# Reading an antibody interface with a DUF1330 protein

The target is a DUF1330 domain-containing protein from Pseudomonadota, possibly a single domain of it: MSAFLIANVEVTNPEQYKQYQEFSSIAMKTHNVKVLVRGGETVTLEGNAPLRTVVMEFDTLEQAQAFHDSEEYRRARQAREGAANMTMYVVQGL

The starting binder is an antibody Fv: VH: QITLKESGPTLVKPTQTLTLTCTFSGFDLDDDMWTVSWIRQPPGKALEWLASINFRDYKSNNPSLKSRLTVTKDTSKNQVVLTMTNMDPVDTATYYCARSDQDDGYYNAFDIWGQGTLVTVSS VL: DIQMTQSPSSLSTSVGDRVTITCRASQDINKRLAWYQQKPGKAPKLLIYAAKYLQSGVASRFSGSGSGTDFTFTISSLQPEDVATYFCQQLNGFPRTFGQGTKLEIK

The two are predicted to dock like this:
Amino acid sequence: MSAFLIANVEVTNPEQYKQYQEFSSIAMKTHNVKVLVRGGETVTLEGNAPLRTVVMEFDTLEQAQAFHDSEEYRRARQAREGAANMTMYVVQGL
Amino acid sequence: QITLKESGPTLVKPTQTLTLTCTFSGFDLDDDMWTVSWIRQPPGKALEWLASINFRDYKSNNPSLKSRLTVTKDTSKNQVVLTMTNMDPVDTATYYCARSDQDDGYYNAFDIWGQGTLVTVSS
Amino acid sequence: DIQMTQSPSSLSTSVGDRVTITCRASQDINKRLAWYQQKPGKAPKLLIYAAKYLQSGVASRFSGSGSGTDFTFTISSLQPEDVATYFCQQLNGFPRTFGQGTKLEIK
């Protein structure tokens, strides 16, 4: 049974967002994160779909929370400040 | 600096098959999350999207032309290839390749275009 | 297919004037719209993405707005080098579709 970390993203400063991506890539590699969606093509069917979607898969909700709170990802979050508007949450899969 | 360049024949006879190649430079096809699209523009007319292929070999074709179009990639040569069958004089247009990248924050807009190549279809 | 209807089809105005071009989608495309500039004999150049953000290196006199179905492209003060055809493009569905273009000239 998997858990999913989902980010709804609007990048507002692409150059600075690149810096976040450098750090977040290190964090994802360090924690062996499985990335299922990373800015893929999006079709709005109903409502206001986010401009950019990221989905990461973890074994448990607790592991996803630990990744988000890890030192490596905190460094990425600091680099992201001011470069994107983001809603990020973790949901239990089936 | 990332660049794209179209190459192929400039004159094609009706019923022949057109093959166009888009060659990349300054762009790592193995490390980036790219999509290359083919777009054409008949003289004095609007742009028409034809087909695309991405870094995962996911392909999309314009439904109005779907049976005529094949798009493939050869990442070892930094190339994307469009094949369009059964050419007709109405297909006379400038053909462009353009790229987008899902990680660069431009939301799949075509941020880099080739210079284009005019293909004339006539007897 | 999502149709993109651009207006006006052509526009002739003076250096320093404010230019407004509109684009309407046949269905809701959220903010998934780009604006391109195409000078004669040249490939299109991306100016604006996600309806309102300027591409790097694009002059600040260019701007965009809108969401859903109605979008506006503005040049705040027309310069001689802005003579071109301008196209909108939707990025919310396949096939990708473009507006018919607005040819901008100086009187």

The site consists largely of the target loops G39–T44 and G47–L51, which offer backbone groups for hydrogen bonding. Strands contribute E10, V11, R38 and R52, and helices add P14 and Q21.

Binder residues carry H: or L: for the heavy or light chain and are numbered sequentially along each; target residues have no prefix. Every structure and binding effect here is computed rather than measured. Each trial modifies the current lead, initially the starting binder, and is compared with it.

## Trial 1: H:M33L

What happens when leucine replaces methionine in CDR-H1?

Prediction: H:M33L ranks better and becomes the current lead. Both side chains rest against R38, while H:Y107 gains contact with R52 and L:N30 with N48. The less flexible leucine may provide similar packing with less freedom to lose.

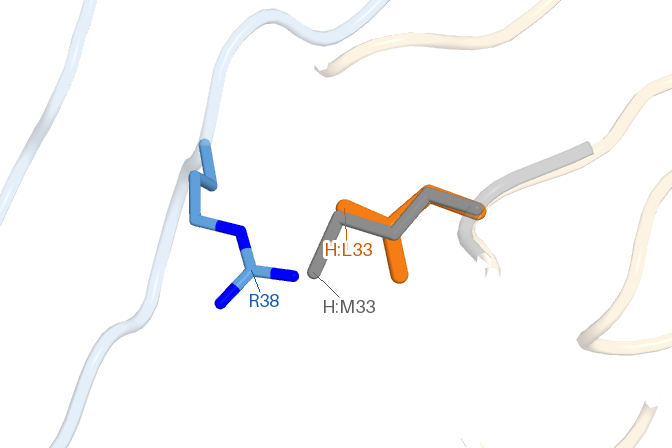
H:M33L beside R38, with the old side chain gray, the new one orange and the target blue. Here and below, any dashes link polar atoms that lie close in one sampled model; the text goes by what most predictions agree on, which may be fewer bonds.

## Trial 2: L:N30Y

How does a tyrosine fare in CDR-L1?

Prediction: L:N30Y is expected to hurt. Asparagine touches N48 and hydrogen-bonds to the A49 backbone. Tyrosine keeps N48 and reaches L51 but loses that bond, and new bonds from L:R32 to T44 and A49 apparently do not compensate.

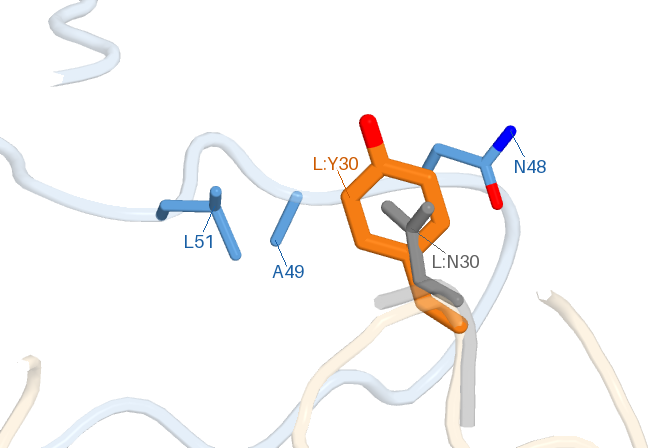
L:N30Y with target N48, A49 and L51.

## Trial 3: H:D103E+L:N92F

What about a longer acid in CDR-H3 and a phenylalanine in CDR-L3?

Prediction: The pair ranks far worse. Glutamate keeps the R38 salt bridge and adds a bond to Q21, but loses the bridge to R52. Phenylalanine still touches T44 but cannot make asparagine's hydrogen bond to it. Either loss could be responsible.

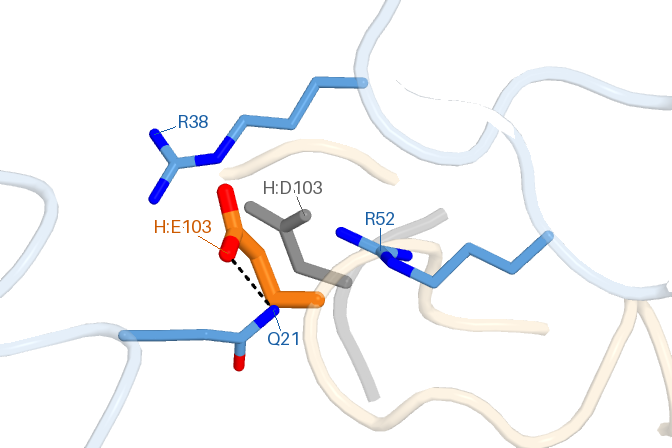
H:D103E with target Q21, R38 and R52.

## Trial 4: L:K52H

Does exchanging lysine for histidine in CDR-L2 matter?

Prediction: L:K52H is inferior by the score. Both residues only graze E10, and L:N30 loses contact with N48. Histidine, being mostly neutral, may attract E10 less, though the contacts offer no clear explanation.

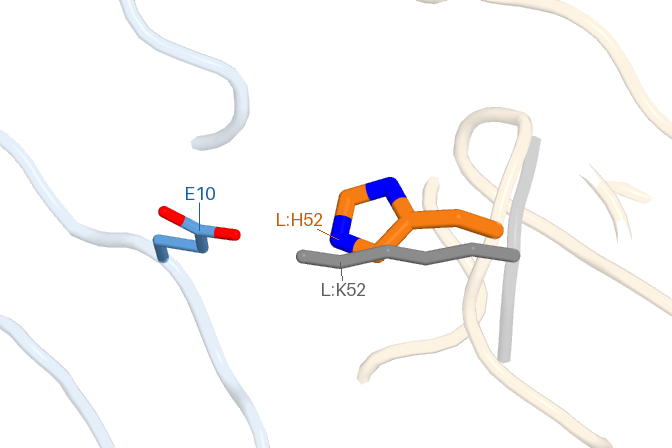
L:K52H with target E10.

## Trial 5: L:N30S

How does a small polar residue do in CDR-L1?

Prediction: L:N30S is predicted to impair binding. Serine touches T44, and L:A50 meets L51, but the N48 contact and A49 backbone bond disappear. Tyrosine also loses that bond, suggesting that asparagine's amide suits this loop.

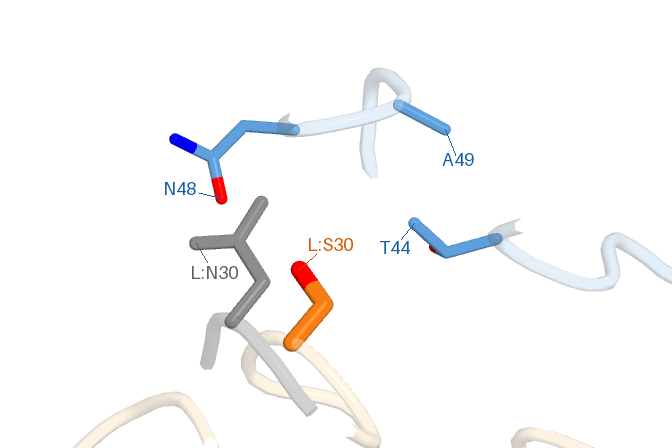
L:N30S with target T44, N48 and A49.

## Trial 6: H:S60R+H:G105P

What follows from an arginine in CDR-H2 and a proline in CDR-H3?

Prediction: This design is more likely to bind, by the model, and both replacements are carried forward. Serine has no lasting target contact, whereas arginine forms a salt bridge with E41. Glycine only brushes P14, whereas proline lies against V11 and P14 and may stiffen its own loop.

Among other shifts, H:N108 gains a bond to the G39 backbone and H:Y107 loses its packing against V11. Neither replacement can be credited alone.

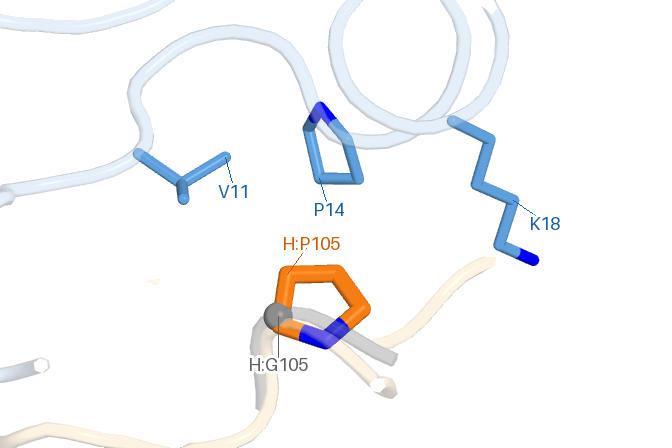
H:G105P with target V11, P14 and K18.

## Trial 7: H:D104T+H:N108P

How does CDR-H3 respond to a threonine and another proline?

Prediction: The combination ranks worse. Threonine skims R52, where aspartate has no regular partner. Proline, lacking a hydrogen-bond donor, gives up asparagine's G39 bond as well as its E41 contact. Neighboring H:Y107 loses V11, L51 and R52, which suggests a distorted loop.

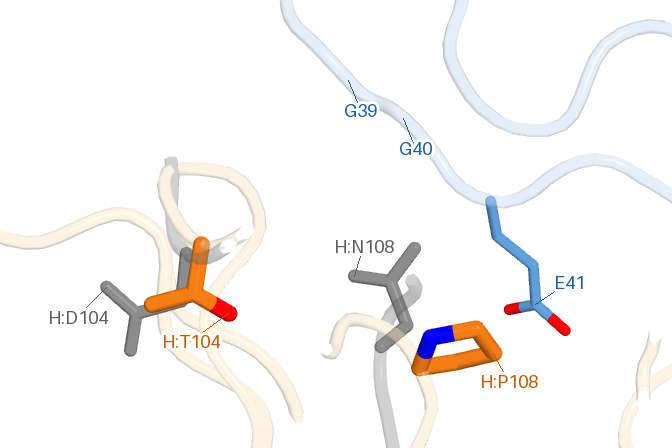
H:D104T+H:N108P with target G39, G40 and E41.

## Trial 8: H:Y107K

What if lysine takes the place of this CDR-H3 tyrosine?

Prediction: By the model, H:Y107K is far less likely to bind. Lysine still lies along L51 and R52, but bonds to the backbone of L51 instead of V11. H:N108 and L:N92 also lose their bonds to the target backbone. Tyrosine's rigid ring probably positions its hydroxyl for V11 and supports the surrounding contacts.

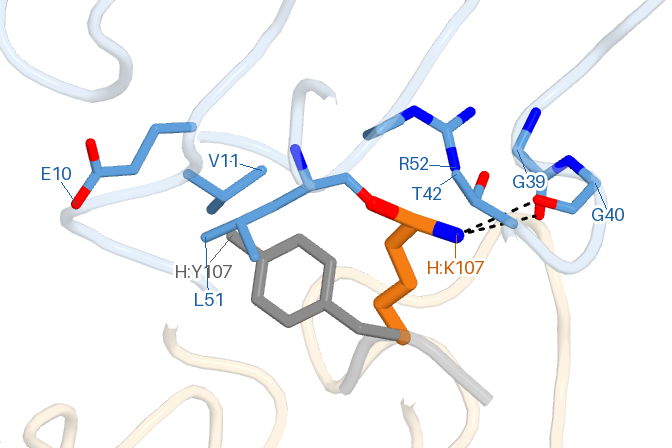
H:Y107K with target residues including V11, L51 and R52.

## Trial 9: H:R60K+H:P105A

How do lysine and alanine compare at these CDR-H2 and CDR-H3 positions?

Prediction: Together they are expected to hurt. The E41 salt bridge and the packing against V11 and P14 survive, and L:R96 adds its own bridge to E41. The contacts therefore do not explain the result; arginine's geometry or proline's rigidity might matter.

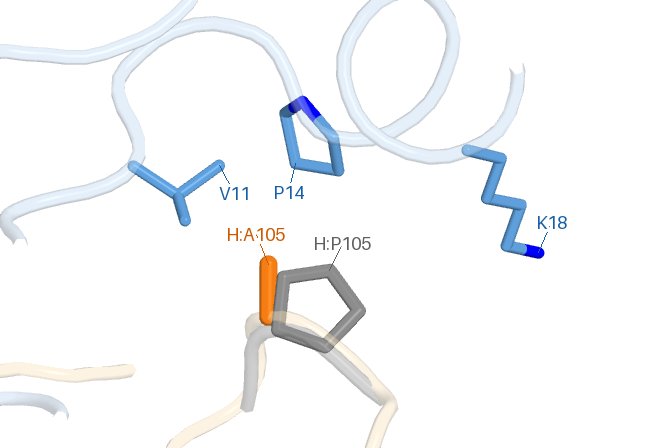
H:P105A with target V11, P14 and K18.

## Trial 10: H:N108Y+L:N30H

What do aromatic rings do in place of asparagines in CDR-H3 and CDR-L1?

Prediction: The pair is inferior by the score. Tyrosine keeps the G39 bond, touches G40 and adds a bond to the E41 backbone. Histidine stays against T44 but loses the N48 bond that L:N30 makes in the current lead. That loss may outweigh the gains, which include a salt bridge from L:K31 to E10, but the two effects cannot be separated.

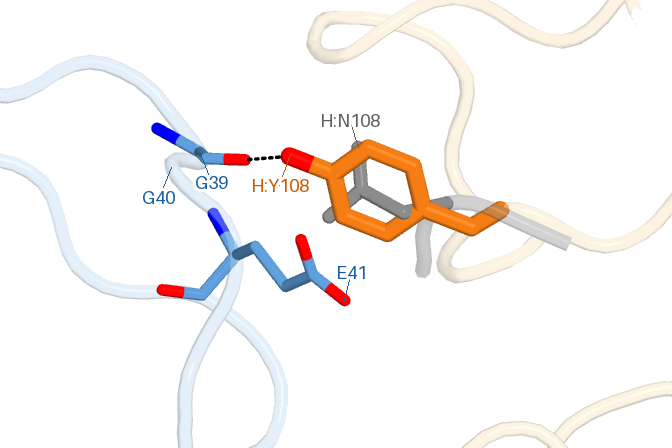
H:N108Y with target G39, G40 and E41.

## Trial 11: L:F94N

What comes of trading a CDR-L3 ring for an amide?

Prediction: L:F94N is predicted to impair binding. Packing against E41 gives way to a hydrogen bond with it, and L:N92 loses its packing against T44. A bond that competes with water may be worth less than the ring's broad contact.

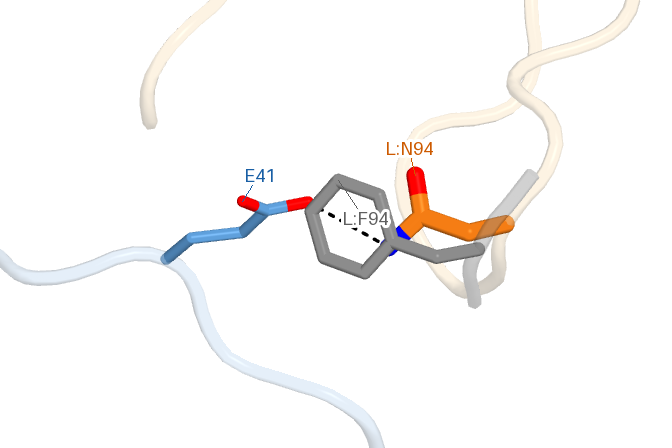
L:F94N with target E41.

## Trial 12: H:Y106T

Does shrinking this CDR-H3 tyrosine to threonine make a difference?

Prediction: H:Y106T is superior by the score and joins the current lead. Neither residue holds a consistent contact with the target, so the contacts leave the gain unexplained. An effect on loop shape is possible.

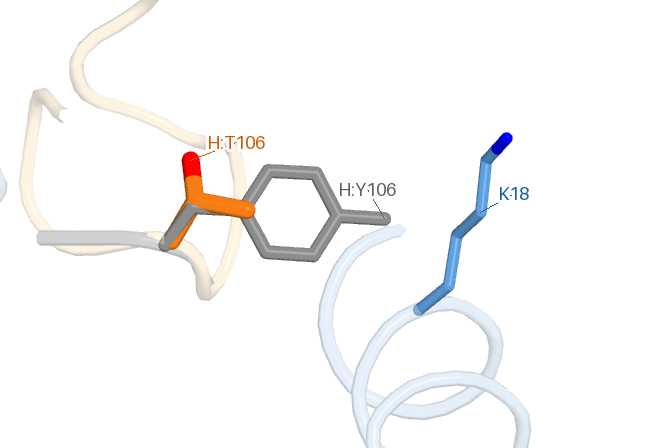
H:Y106T with target K18.

## Trial 13: L:R32F

What if phenylalanine replaces arginine in CDR-L1?

Prediction: L:R32F ranks about the same and is not adopted. The ring keeps the T42 contact and leans on L51, but loses arginine's bonds to the P50 and L51 backbone. That packing, with new bonds from L:N30 to T44 and A49, may balance the loss.

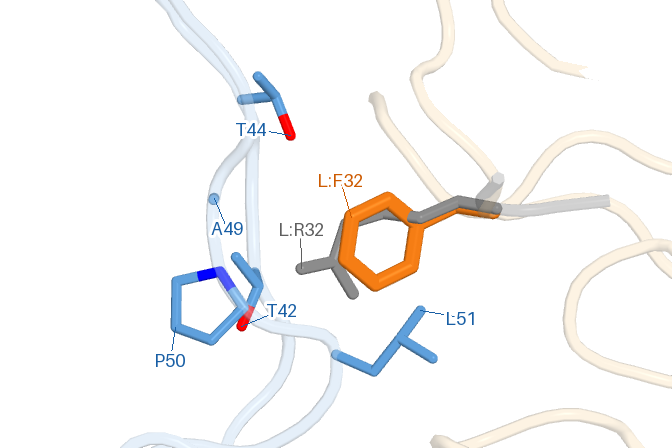
L:R32F with target T42, T44, A49, P50 and L51.

## Trial 14: H:Q102E

How does turning a CDR-H3 amide into an acid play out?

Prediction: H:Q102E is expected to hurt. Packing against G39 and G40 persists, as does the main-chain bond to R52, but the bond to the R38 backbone vanishes. The likely reason is that glutamine can donate a hydrogen bond and charged glutamate cannot.

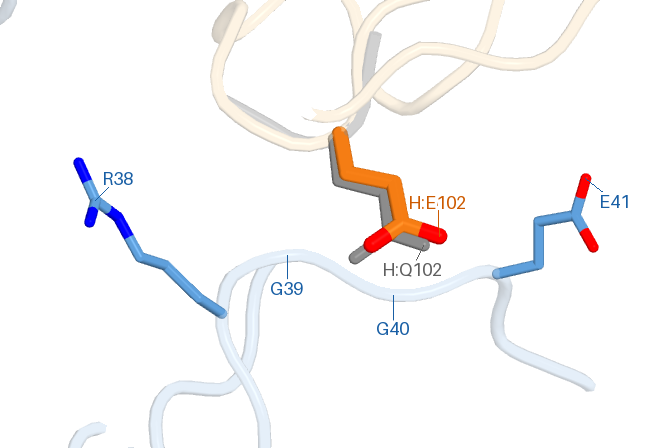
H:Q102E with target R38, G39, G40 and E41.

## Trial 15: H:D103W

What does tryptophan do in place of this CDR-H3 aspartate?

Prediction: The design ranks worse. Tryptophan keeps the main-chain bond to Q21 and presses against Q21 and R38, but forfeits the salt bridges to R38 and R52. H:Q102 loses its R38 bond too. These arginines appear to favor a well-placed negative charge over bulk.

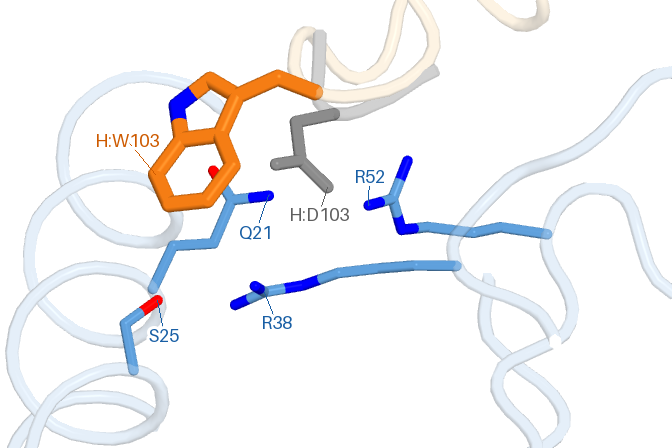
H:D103W with target Q21, S25, R38 and R52.

## Trial 16: H:Y107L

How does leucine compare with tyrosine here in CDR-H3?

Prediction: H:Y107L is less likely to bind, by the model. Leucine retains L51 but loses the R52 contact and the V11 backbone bond. Lysine also misses V11, supporting the inference that tyrosine's reach and hydroxyl matter.

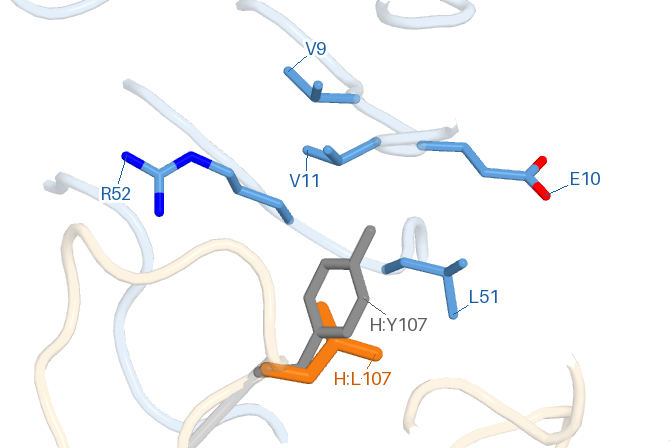
H:Y107L with target V9, E10, V11, L51 and R52.

## Trial 17: H:N108G+L:R32W

What results from glycine in CDR-H3 alongside tryptophan in CDR-L1?

Prediction: These replacements are predicted to impair binding. Glycine drops the G39 bond and E41 contact. Tryptophan covers T42, P50 and L51 and bonds to T44, but lacks arginine's bonds to the target backbone. Since phenylalanine is tolerated there, glycine is the likelier cause, though it is not tested alone.

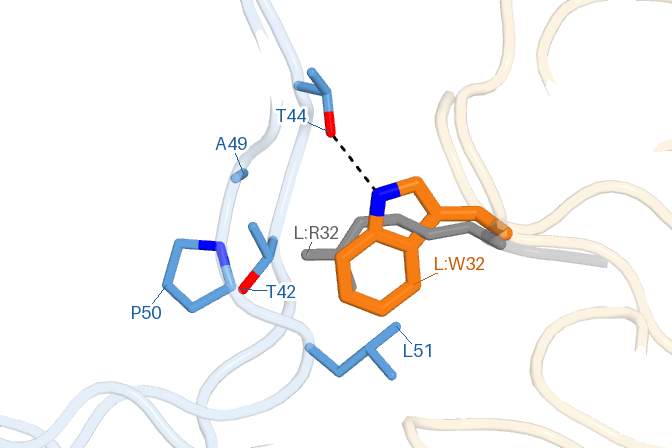
L:R32W with target T42, T44, A49, P50 and L51.

## Trial 18: H:P105T

What changes when threonine replaces the CDR-H3 proline?

Prediction: H:P105T is about level by the score, so proline stays. Both residues sit against V11 and P14, suggesting that proline's ring is not essential in this setting.

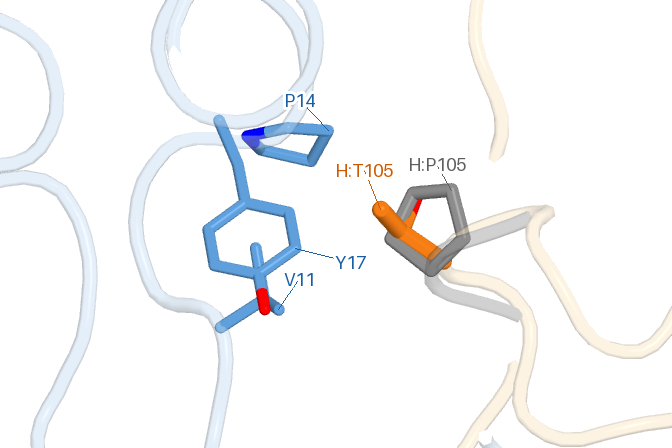
H:P105T with target V11, P14 and Y17.

## What this target wants

The best design carries H:M33L+H:S60R+H:G105P+H:Y106T. It ranks far better than the start, and its interface is predicted with confidence.

Its sequence is: VH: QITLKESGPTLVKPTQTLTLTCTFSGFDLDDDLWTVSWIRQPPGKALEWLASINFRDYKRNNPSLKSRLTVTKDTSKNQVVLTMTNMDPVDTATYYCARSDQDDPTYNAFDIWGQGTLVTVSS VL: DIQMTQSPSSLSTSVGDRVTITCRASQDINKRLAWYQQKPGKAPKLLIYAAKYLQSGVASRFSGSGSGTDFTFTISSLQPEDVATYFCQQLNGFPRTFGQGTKLEIK

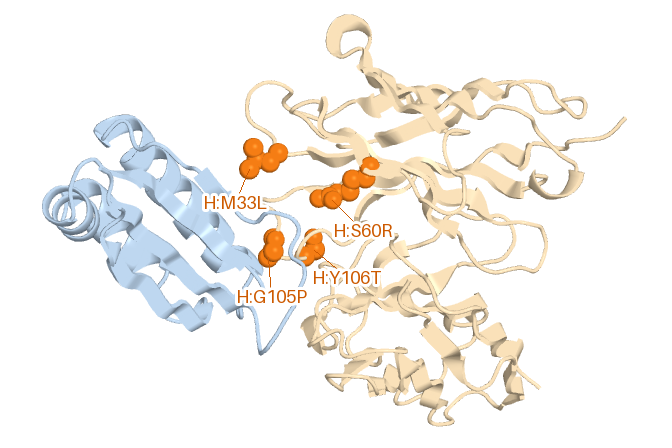
The final complex, with the target pale blue, the binder pale orange and side chains that differ from the start as orange spheres.

The predictions favor a CDR-H3 that combines matched charge with bonds to the target backbone. That means a short acid at H:103 for R38 and R52, a donating amide at H:102 for the R38 backbone, and tyrosine at H:107 for V11, L51 and R52. Asparagine at H:108 appears to suit G39, though that evidence comes from paired replacements.

Around this core, they favor leucine at H:33 against R38, asparagine at L:30 beside N48, phenylalanine at L:94 against E41, and threonine over tyrosine at H:106. Arginine at H:60, facing E41, is favored jointly with proline at H:105, where threonine serves about equally. L:32 accepts arginine or phenylalanine. L:N92 bonds to T44 and L:Y53 to E10, but their individual contributions are untested.

By these predictions, a designer should avoid removing the H:103 salt bridges, replacing H:Y107 with lysine or leucine, or giving up the amides that bond to the target. Extra contacts alone are no assurance of better predicted binding.